# Mutating a minibinder against an EFTu-like domain

The target is Translation elongation factor EFTu-like domain-containing protein.

Target sequence: MSNNHQANEGELVGRIVHYFDKIGVAVVKLEGTLAVGDKIRIRGGESTDFEQEVGSMEIDHKKIKKARQGDEVGMAVAEKVREGYKVYKI

Starting binder: NNSTEQGEKIFEKTKENPEEIAEFALSELGQIELRIFVLPIKKEKGDKKKQLELAKKYIDMLNEKEAIGFIGLLIANGEEDIAREAAKRLASQ

In silico complex, binder last:
């Protein structure tokens, strides 16, 4: 008798739309807000599930501190990701 | 110079396929590349040296498929000279 919830995934804030694998940078299309210093969880595919801090974000090669819904931001990610993976703020 | 010859072949093959360029330009990746890579280069119109510096920097960030797409977008957006040099940079890798 245990109630196992997935509520610990956090708030869905975006999706990976591309990954530049040579430089380890993901492009994230935001569906919510995100700021430098936030903790995020990235999940997708068969086994990808990891947490990291947002270290920096860029829009059009300009560093930003905060981003909002509709923005496409570039950020370094700790593990390989693919298009369609989900990004949660935790 | 083998990389120069290979670069010209990449450029010419890309230019010969305008339907593939148009299809890529409409794709989600093509739209990302247009905004992130092509438009910054176009903003430097009139400074060919800076345009070339940016193109080489961006080629170094891209895998082959991404780079060929980028070269095509440069061609479609009136930057053929830059696209040719980008192709030569790609071939040198």
């Amino acid at each position: 008798m245990s109630n196992n919830h997935q509520a610990n995934e956090g708030e869905l804030v975006g999706r990976i739309v591309h990954y530049f694998d040579k430089i380890g940078v993901a492009v994230v299309k935001l569906e919510g807000t995100l700021a430098v210093g936030d903790k995020i969880r990235i999940r997708g595919g068969e086994s990808t599930d990891f947490e990291q801090e947002v270290g920096s974000m860029e829009i059009d090669h300009k560093k930003i501190k905060k981003a909002r819904q509709g923005d496409e931001v570039g950020m370094a990610v700790a593990e390989k990701v693919r298009e369609g993976y989900k990004v949660y703020k935790i | 110079n083998n990389s120069t010859e290979q670069g010209e072949k990449i450029f010419e093959k890309t230019k010969e396929n305008p339907e593939e360029i148009a299809e890529f330009a409409l794709s989600e990746l093509g739209q990302i590349e247009l905004r992130i890579f092509v438009l910054p280069i176009k903003k430097e119109k009139g400074d060919k040296k800076k345009q070339l510096e940016l193109a080489k920097k961006y080629i170094d960030m891209l895998n082959e498929k991404e780079a060929i797409g980028f070269i095509g977008l440069l061609i479609a957006n009136g930057e053929e000279d830059i696209a040719r040099e980008a192709a030569k940079r790609l071939a040198s890798q």

All structures and binding outcomes here are computed predictions, not experimental measurements.

## E28R+E33M+L34Y

What does E28R+E33M+L34Y do in the binder's third helix?

Binder E28 rests against target V17, near the target's similarly negative E72 and E83, while binder E33 and L34 have no lasting contact. The variant is predicted to improve binding and becomes the current lead. On the target, R28 keeps V17 and forms a salt bridge with E72, though it nears positive K29, and M33 reaches F20. Y34 makes no steady contact, and binder F37 loses target H61. Relieved repulsion and added packing may both help, but no single mutation can be credited.

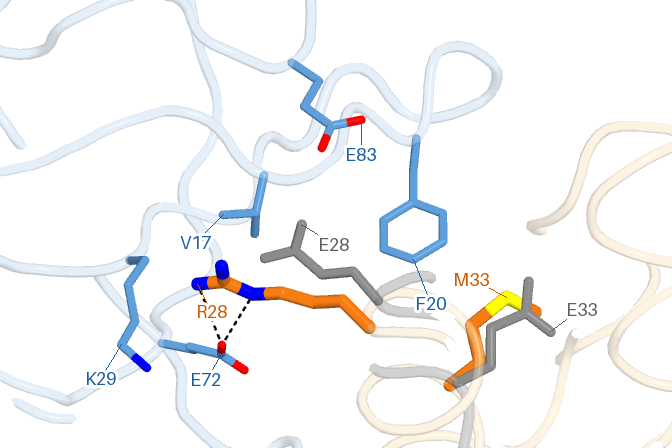
E28R and E33M are shown with target V17, F20, K29, E72 and E83, with old side chains gray, new ones orange and target residues blue. Each close-up shows one of several predicted models, with close polar atoms joined by dashes; some don't hold up in repeat predictions, and the text doesn't count them.

## F37H

How does histidine compare with phenylalanine at binder position 37?

F37, in helix 3, lies against target F20. F37H is disfavored by the calculation. Histidine still meets F20, but its smaller, more polar ring is probably a poorer partner for that hydrophobic side chain.

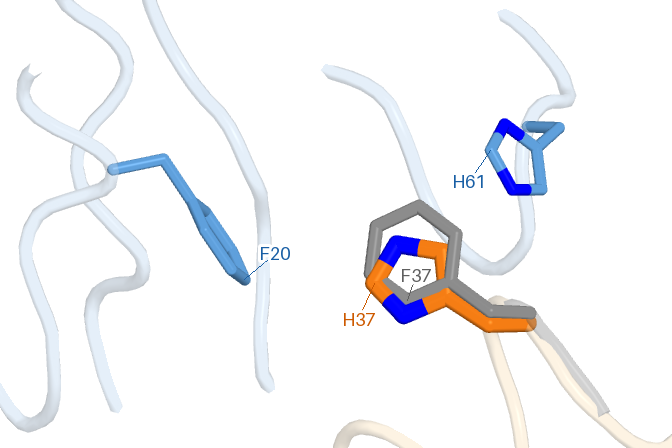
F37H is shown with target F20 and H61.

## E66I

What happens with E66I in helix 5?

Binder E66 hydrogen-bonds to target H18, lies against H18 and F20, and sits near the target's negative D21. The predicted effect is strongly negative. The binder can no longer be placed with confidence, which suggests that the hydrogen bond, impossible for an isoleucine side chain, outweighs any repulsion from D21.

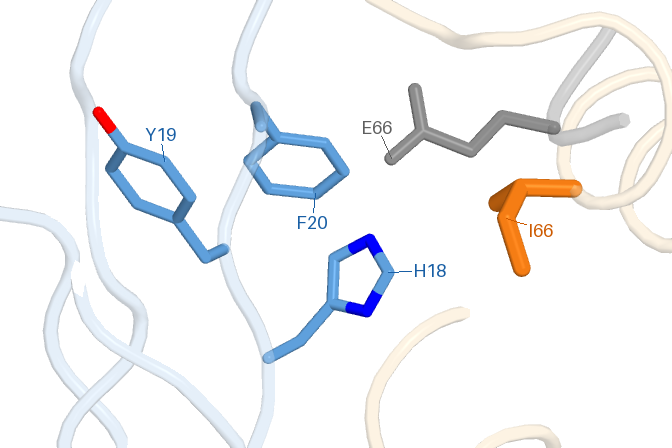
E66I appears beside target H18, Y19 and F20.

## I32H

How does I32H fare in helix 3?

Binder I32 only grazes target V17, V27 and E72. The mutation is predicted to impair binding severely, and no reliable complex emerges. A polar ring may fit poorly beside the two valines.

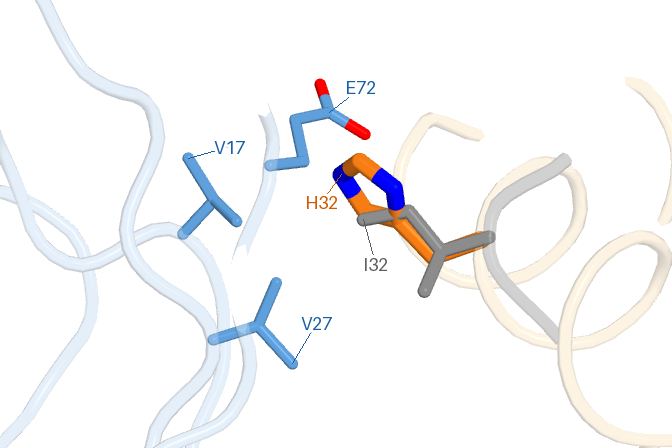
I32H is drawn with target V17, V27 and E72.

## R35K+L62I+E66Q

What follows from combining R35K, L62I and E66Q?

Binder R35 forms salt bridges with target D60 and E72. Binder loop residue L62 touches target F20 and shares a backbone hydrogen bond with K22, while binder E66 engages target H18 and F20. The calculation strongly disfavors the variant and leaves its position uncertain. These chemically modest swaps may disturb precise geometry, though their effects cannot be separated.

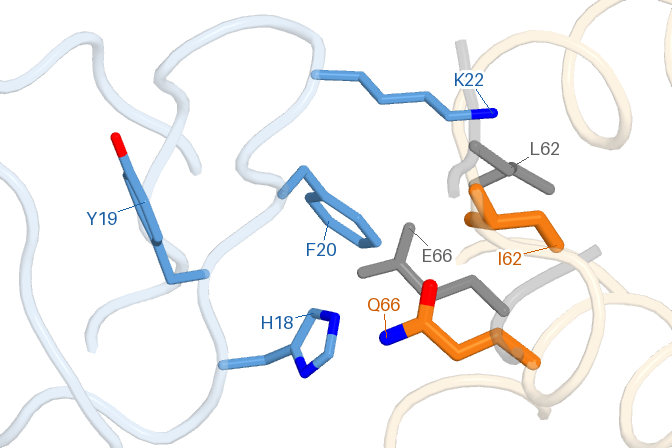
E66Q and L62I are shown with target H18, Y19, F20 and K22.

## R28F

What does an aromatic ring do at binder position 28?

R28 touches target V17 and pairs with target E72. R28F is predicted to impair binding. Phenylalanine lies against both residues but cannot form a salt bridge, so a positive charge probably suits this acidic neighborhood better.

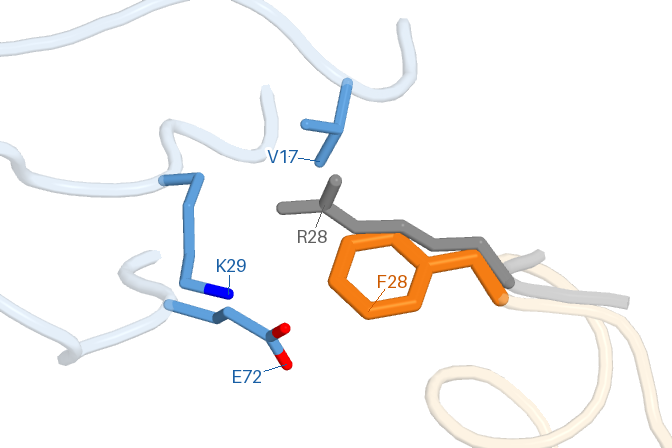
R28F appears with target V17, K29 and E72.

## R28E+D60N+E66R

How do the charge changes in R28E+D60N+E66R play out?

Binder R28 pairs with target E72, binder D60 in helix 4 has a backbone hydrogen bond with target K22, and binder E66 bonds to target H18. The predicted effect is large and negative, with no trustworthy binding arrangement. The two charge reversals plausibly disrupt polar contacts, but D60N may contribute too.

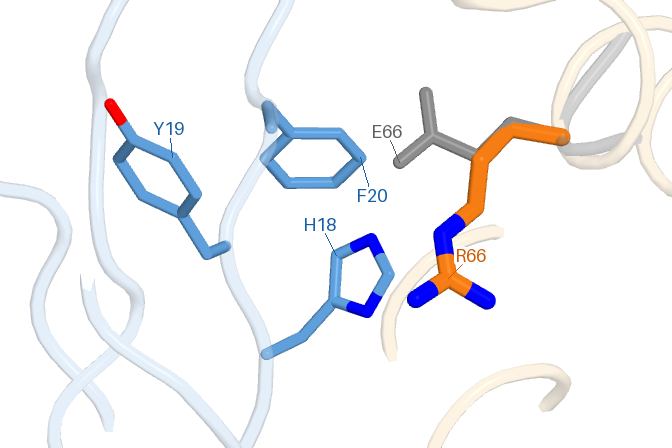
E66R is shown with target H18, Y19 and F20, with the variant overlaid on the earlier design's pose.

## R35I

What comes of R35I in helix 3?

Binder R35 lies against target D60 and forms salt bridges with both it and E72. The calculation disfavors the mutation. Isoleucine merely brushes target D60, and the likely cost is the loss of charge pairing with the two acids.

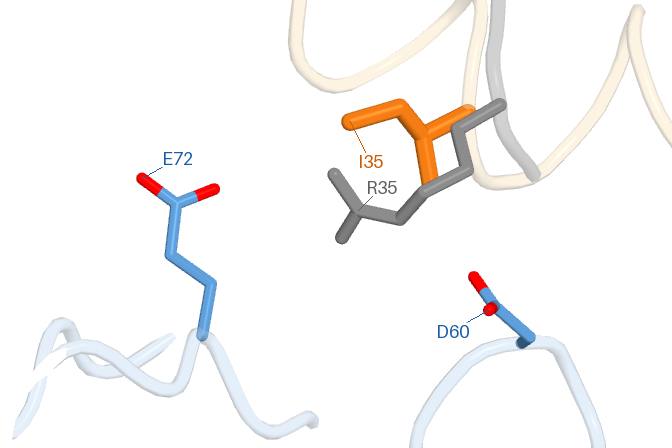
R35I is drawn beside target D60 and E72.

## E20A

Does E20A in helix 2 alter the prediction?

Binder E20 has no persistent target contact. Predicted binding is essentially unchanged, so the mutation is not kept. Alanine has no target partner either, and although binder I32 now settles against target V17, that brings no evident benefit.

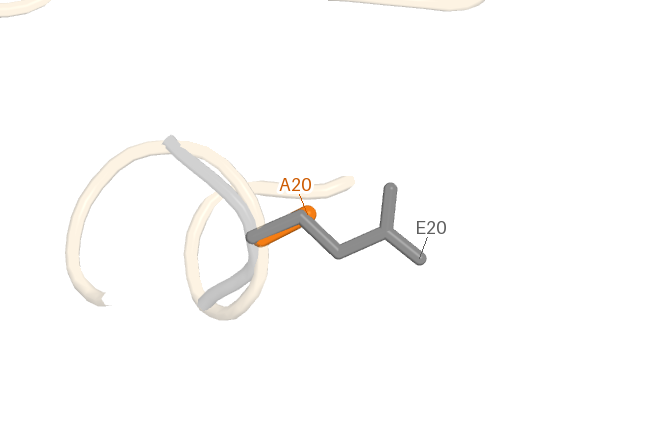
E20A is shown with no target residue close enough to draw.

## N63W

How does tryptophan fare at binder loop position 63?

N63 hydrogen-bonds to target D21. N63W is strongly disfavored by the calculation, which finds no dependable placement for the binder. The bulky ring may both break that bond and crowd the loop.

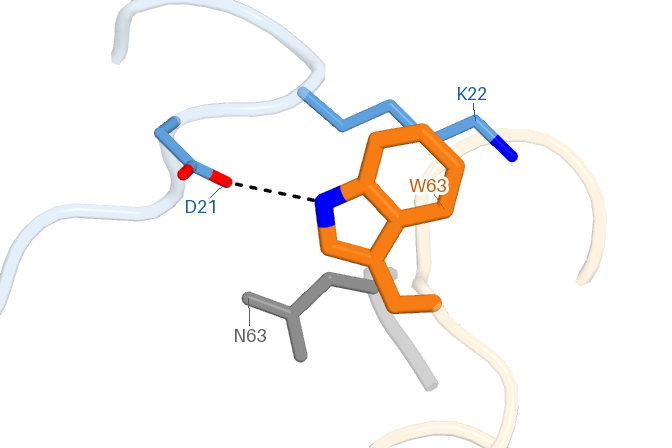
N63W appears with target D21 and K22.

## L26K

What is the effect of L26K in helix 2?

Binder L26 makes no steady contact with the target. The mutation is predicted to improve binding greatly and joins the current lead. K26 makes no steady contact either, so contacts do not explain the gain. An effect on the binder's own fold or overall charge is possible.

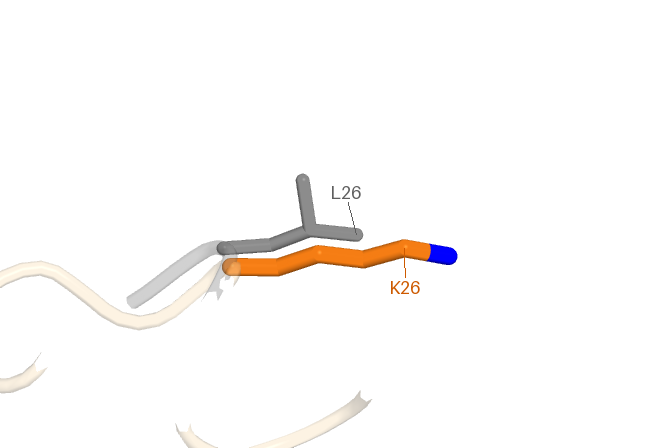
L26K is shown with no target residue within drawing range.

## F37L+N63A+E66A

What happens with the smaller side chains of F37L+N63A+E66A?

Binder F37 touches target F20, while binder N63 and E66 hydrogen-bond to target D21 and H18, respectively. Predicted binding is greatly impaired, and the complex cannot be modelled confidently. Alanine side chains can make neither hydrogen bond, a plausible cause, although F37L may share the responsibility.

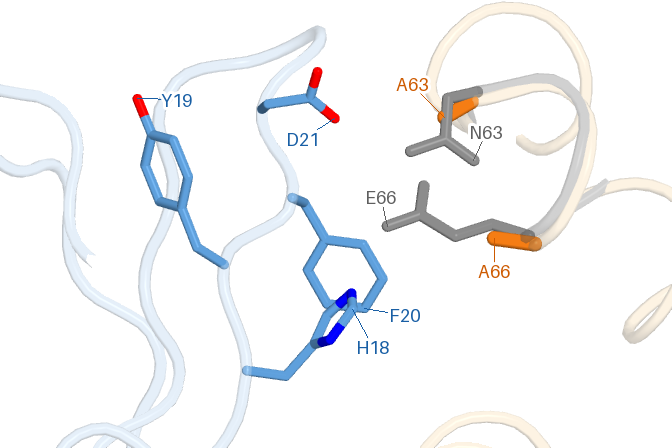
E66A and N63A are shown with target H18, Y19, F20 and D21, with the variant overlaid on the earlier design's pose.

## P40S

How does the design respond to P40S in helix 3?

Binder P40 has only glancing contact with target H61. The predicted effect is strongly negative. Serine has no lasting target contact, binder F37 gains contact with target H61, and binder E66 stops packing against target H18. Proline may shape the helix in a way that positions other interface residues.

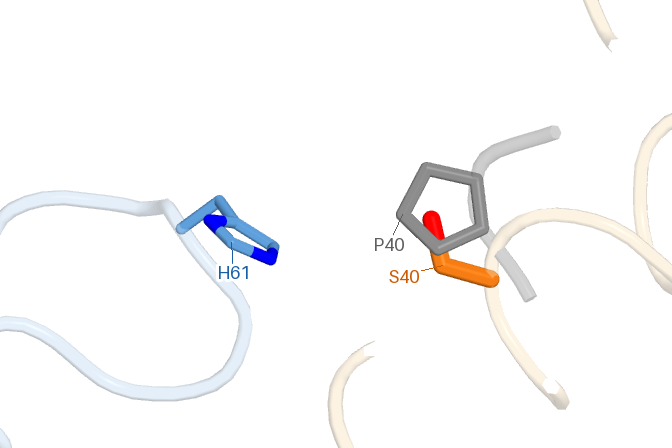
P40S is drawn with target H61.

## M61W

What does M61W do in helix 4?

Binder M61 rests against target I23. The calculation shows no real preference, and the current lead keeps methionine. Tryptophan touches target H61 as well as I23, so an added contact need not improve predicted binding.

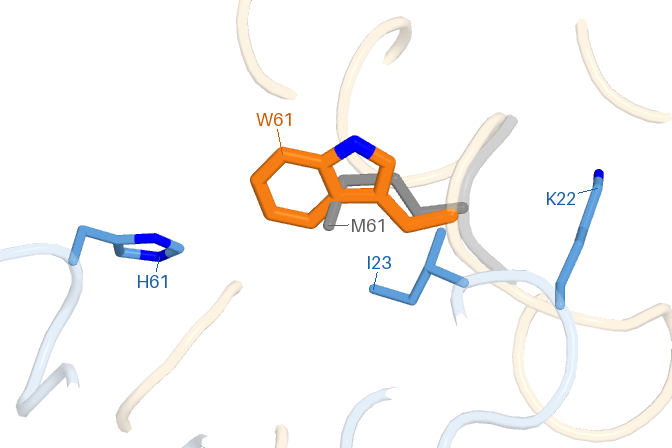
M61W appears with target K22, I23 and H61.

## I32L

How does leucine compare with isoleucine at binder position 32?

I32 only skims target V17, V27 and E72. I32L is favored by the calculation and is carried forward in the current lead. Leucine sits against V27, probably because branching farther from the backbone lets it reach that hydrophobic surface.

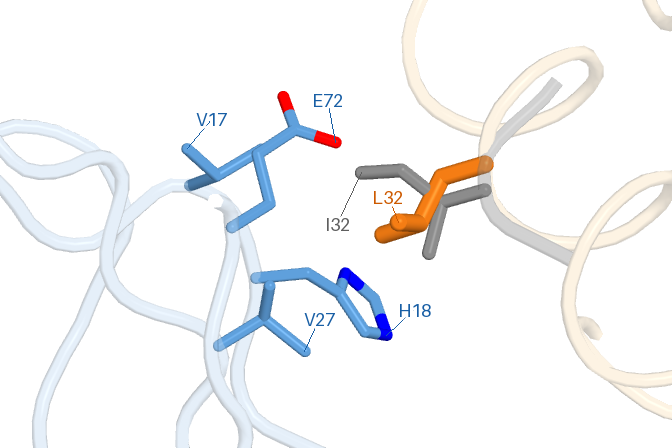
I32L is shown with target V17, H18, V27 and E72.

## N63Y

What happens with tyrosine at binder position 63?

N63 makes its loop's hydrogen bond to target D21. N63Y is predicted to impair binding sharply. Tyrosine lies against target D21 and K22 without that bond, and binder E66 is no longer close to D21. Neither extra packing nor reduced repulsion appears to compensate for losing the small polar side chain.

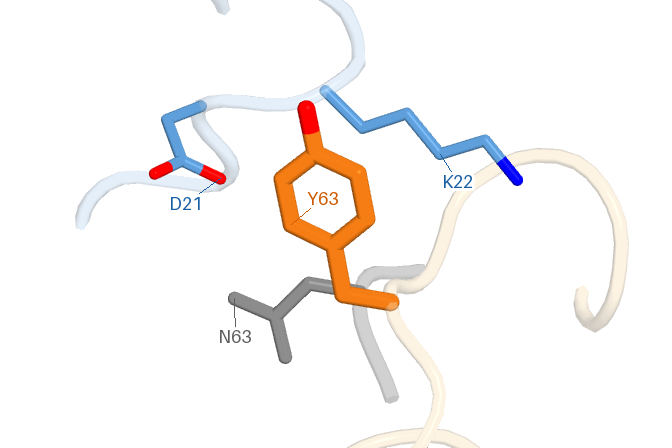
N63Y is drawn beside target D21 and K22.

## R28F+I36S+Q93Y

How does R28F+I36S+Q93Y compare with the current lead?

Binder R28 now touches only target V17. Binder I36 meets target H61 through packing and a backbone hydrogen bond, and the binder's terminal Q93 bonds to target K22. The calculation heavily disfavors the variant. F28 touches target V17 and E72, and Y93 keeps the K22 bond. S36 retains the backbone bond and adds a hydrogen bond to target D60, but loses its packing on H61. That loss may matter, though R28F was also disfavored alone.

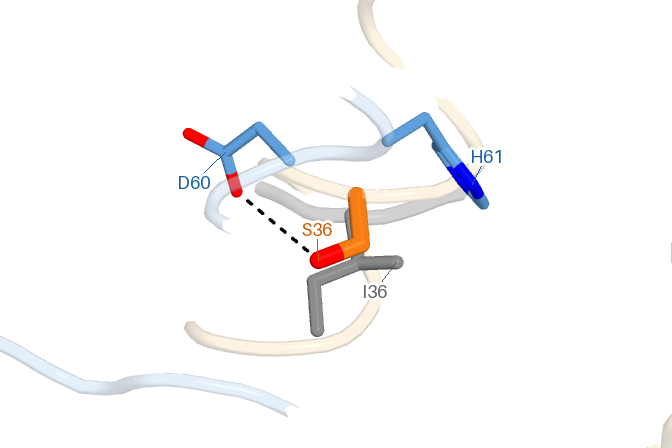
I36S appears with target D60 and H61.

## R28E+L32I+Y34L

What if R28E+L32I+Y34L restores three starting residues?

Binder R28 touches target V17, binder L32 touches target V27, and binder Y34 has no steady partner. The predicted effect is negative. E28 keeps V17 and forms a salt bridge with target R15, but lies near the target's acidic E72 and E83. I32 meets V17 and E72 instead of V27, and L34 stays out of steady contact. Renewed repulsion and altered packing are both plausible causes.

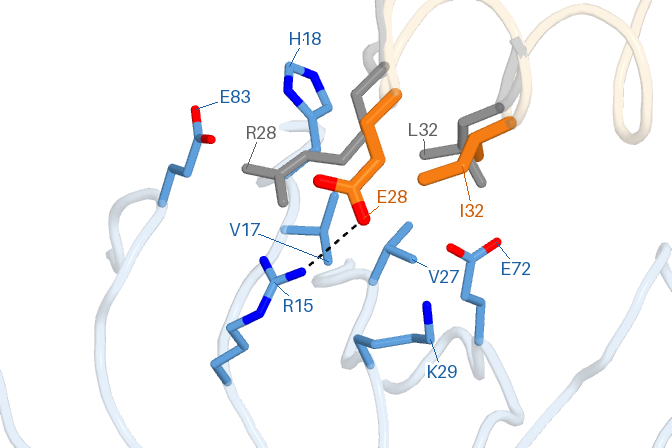
R28E and L32I are shown with target R15, V17, V27, E72 and E83, among others.

## S3L+R28K+L29A

What results from S3L+R28K+L29A?

Binder S3 in helix 1 has no lasting contact, while binder R28 and L29 rest against target V17 and H18, respectively. The variant is predicted to impair binding. L3 gains no steady contact, and K28 pairs with target E72 but leaves V17 and nears target K29. A29 loses H18, which binder L32 now touches. Lost packing at positions 28 and 29 may outweigh these gains.

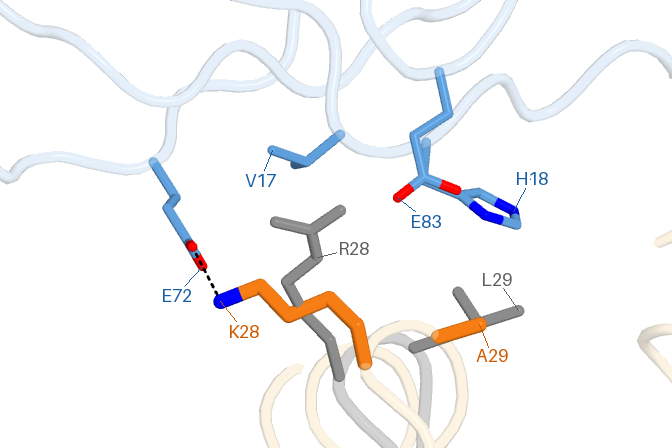
R28K and L29A are drawn with target V17, H18, E72 and E83.

## The resulting design

The best design carries L26K+E28R+I32L+E33M+L34Y. The calculation strongly favors it over the start and models its interface with confidence.

Final binder: NNSTEQGEKIFEKTKENPEEIAEFAKSRLGQLMYRIFVLPIKKEKGDKKKQLELAKKYIDMLNEKEAIGFIGLLIANGEEDIAREAAKRLASQ

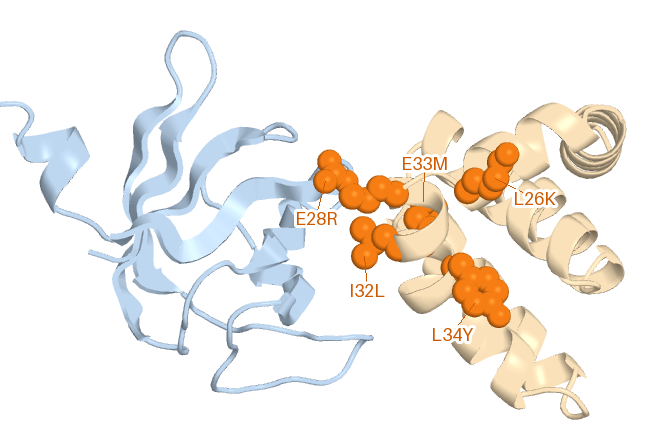
The whole complex shows the target in pale blue and the binder in pale orange, with side chains that differ from the start as orange spheres.

## What does this target want from a binder?

Around target H18 to K22, the predictions favor specific polar partners: binder E66 for H18 and a small N63 for D21. Every variant altering either is strongly disfavored. Binder D60, L62 and Q93 add hydrogen bonds with target K22, the first two involving the backbone.

The favored designs surround these bonds with hydrophobic packing. Binder L29 meets target H18, L32 meets V27, F37 and L62 meet F20, and I36, F37 and Y58 meet H61. Methionine and tryptophan serve about equally at binder position 61, against target I23.

For the target's acidic D60 and E72, the predictions favor arginine at binder position 35. Arginine is also present at position 28 in every improved design, although it ultimately touches V17 without a salt bridge. Binder K26 and P40 are favored despite little or no direct contact.

The predictions argue against histidine at binder positions 32 and 37, large aromatics at 63, isoleucine at 35 or 66, phenylalanine at 28 and serine at 40. Glutamate at 28 and smaller side chains at 29 and 36 also look unfavorable, but that evidence comes only from combined mutations.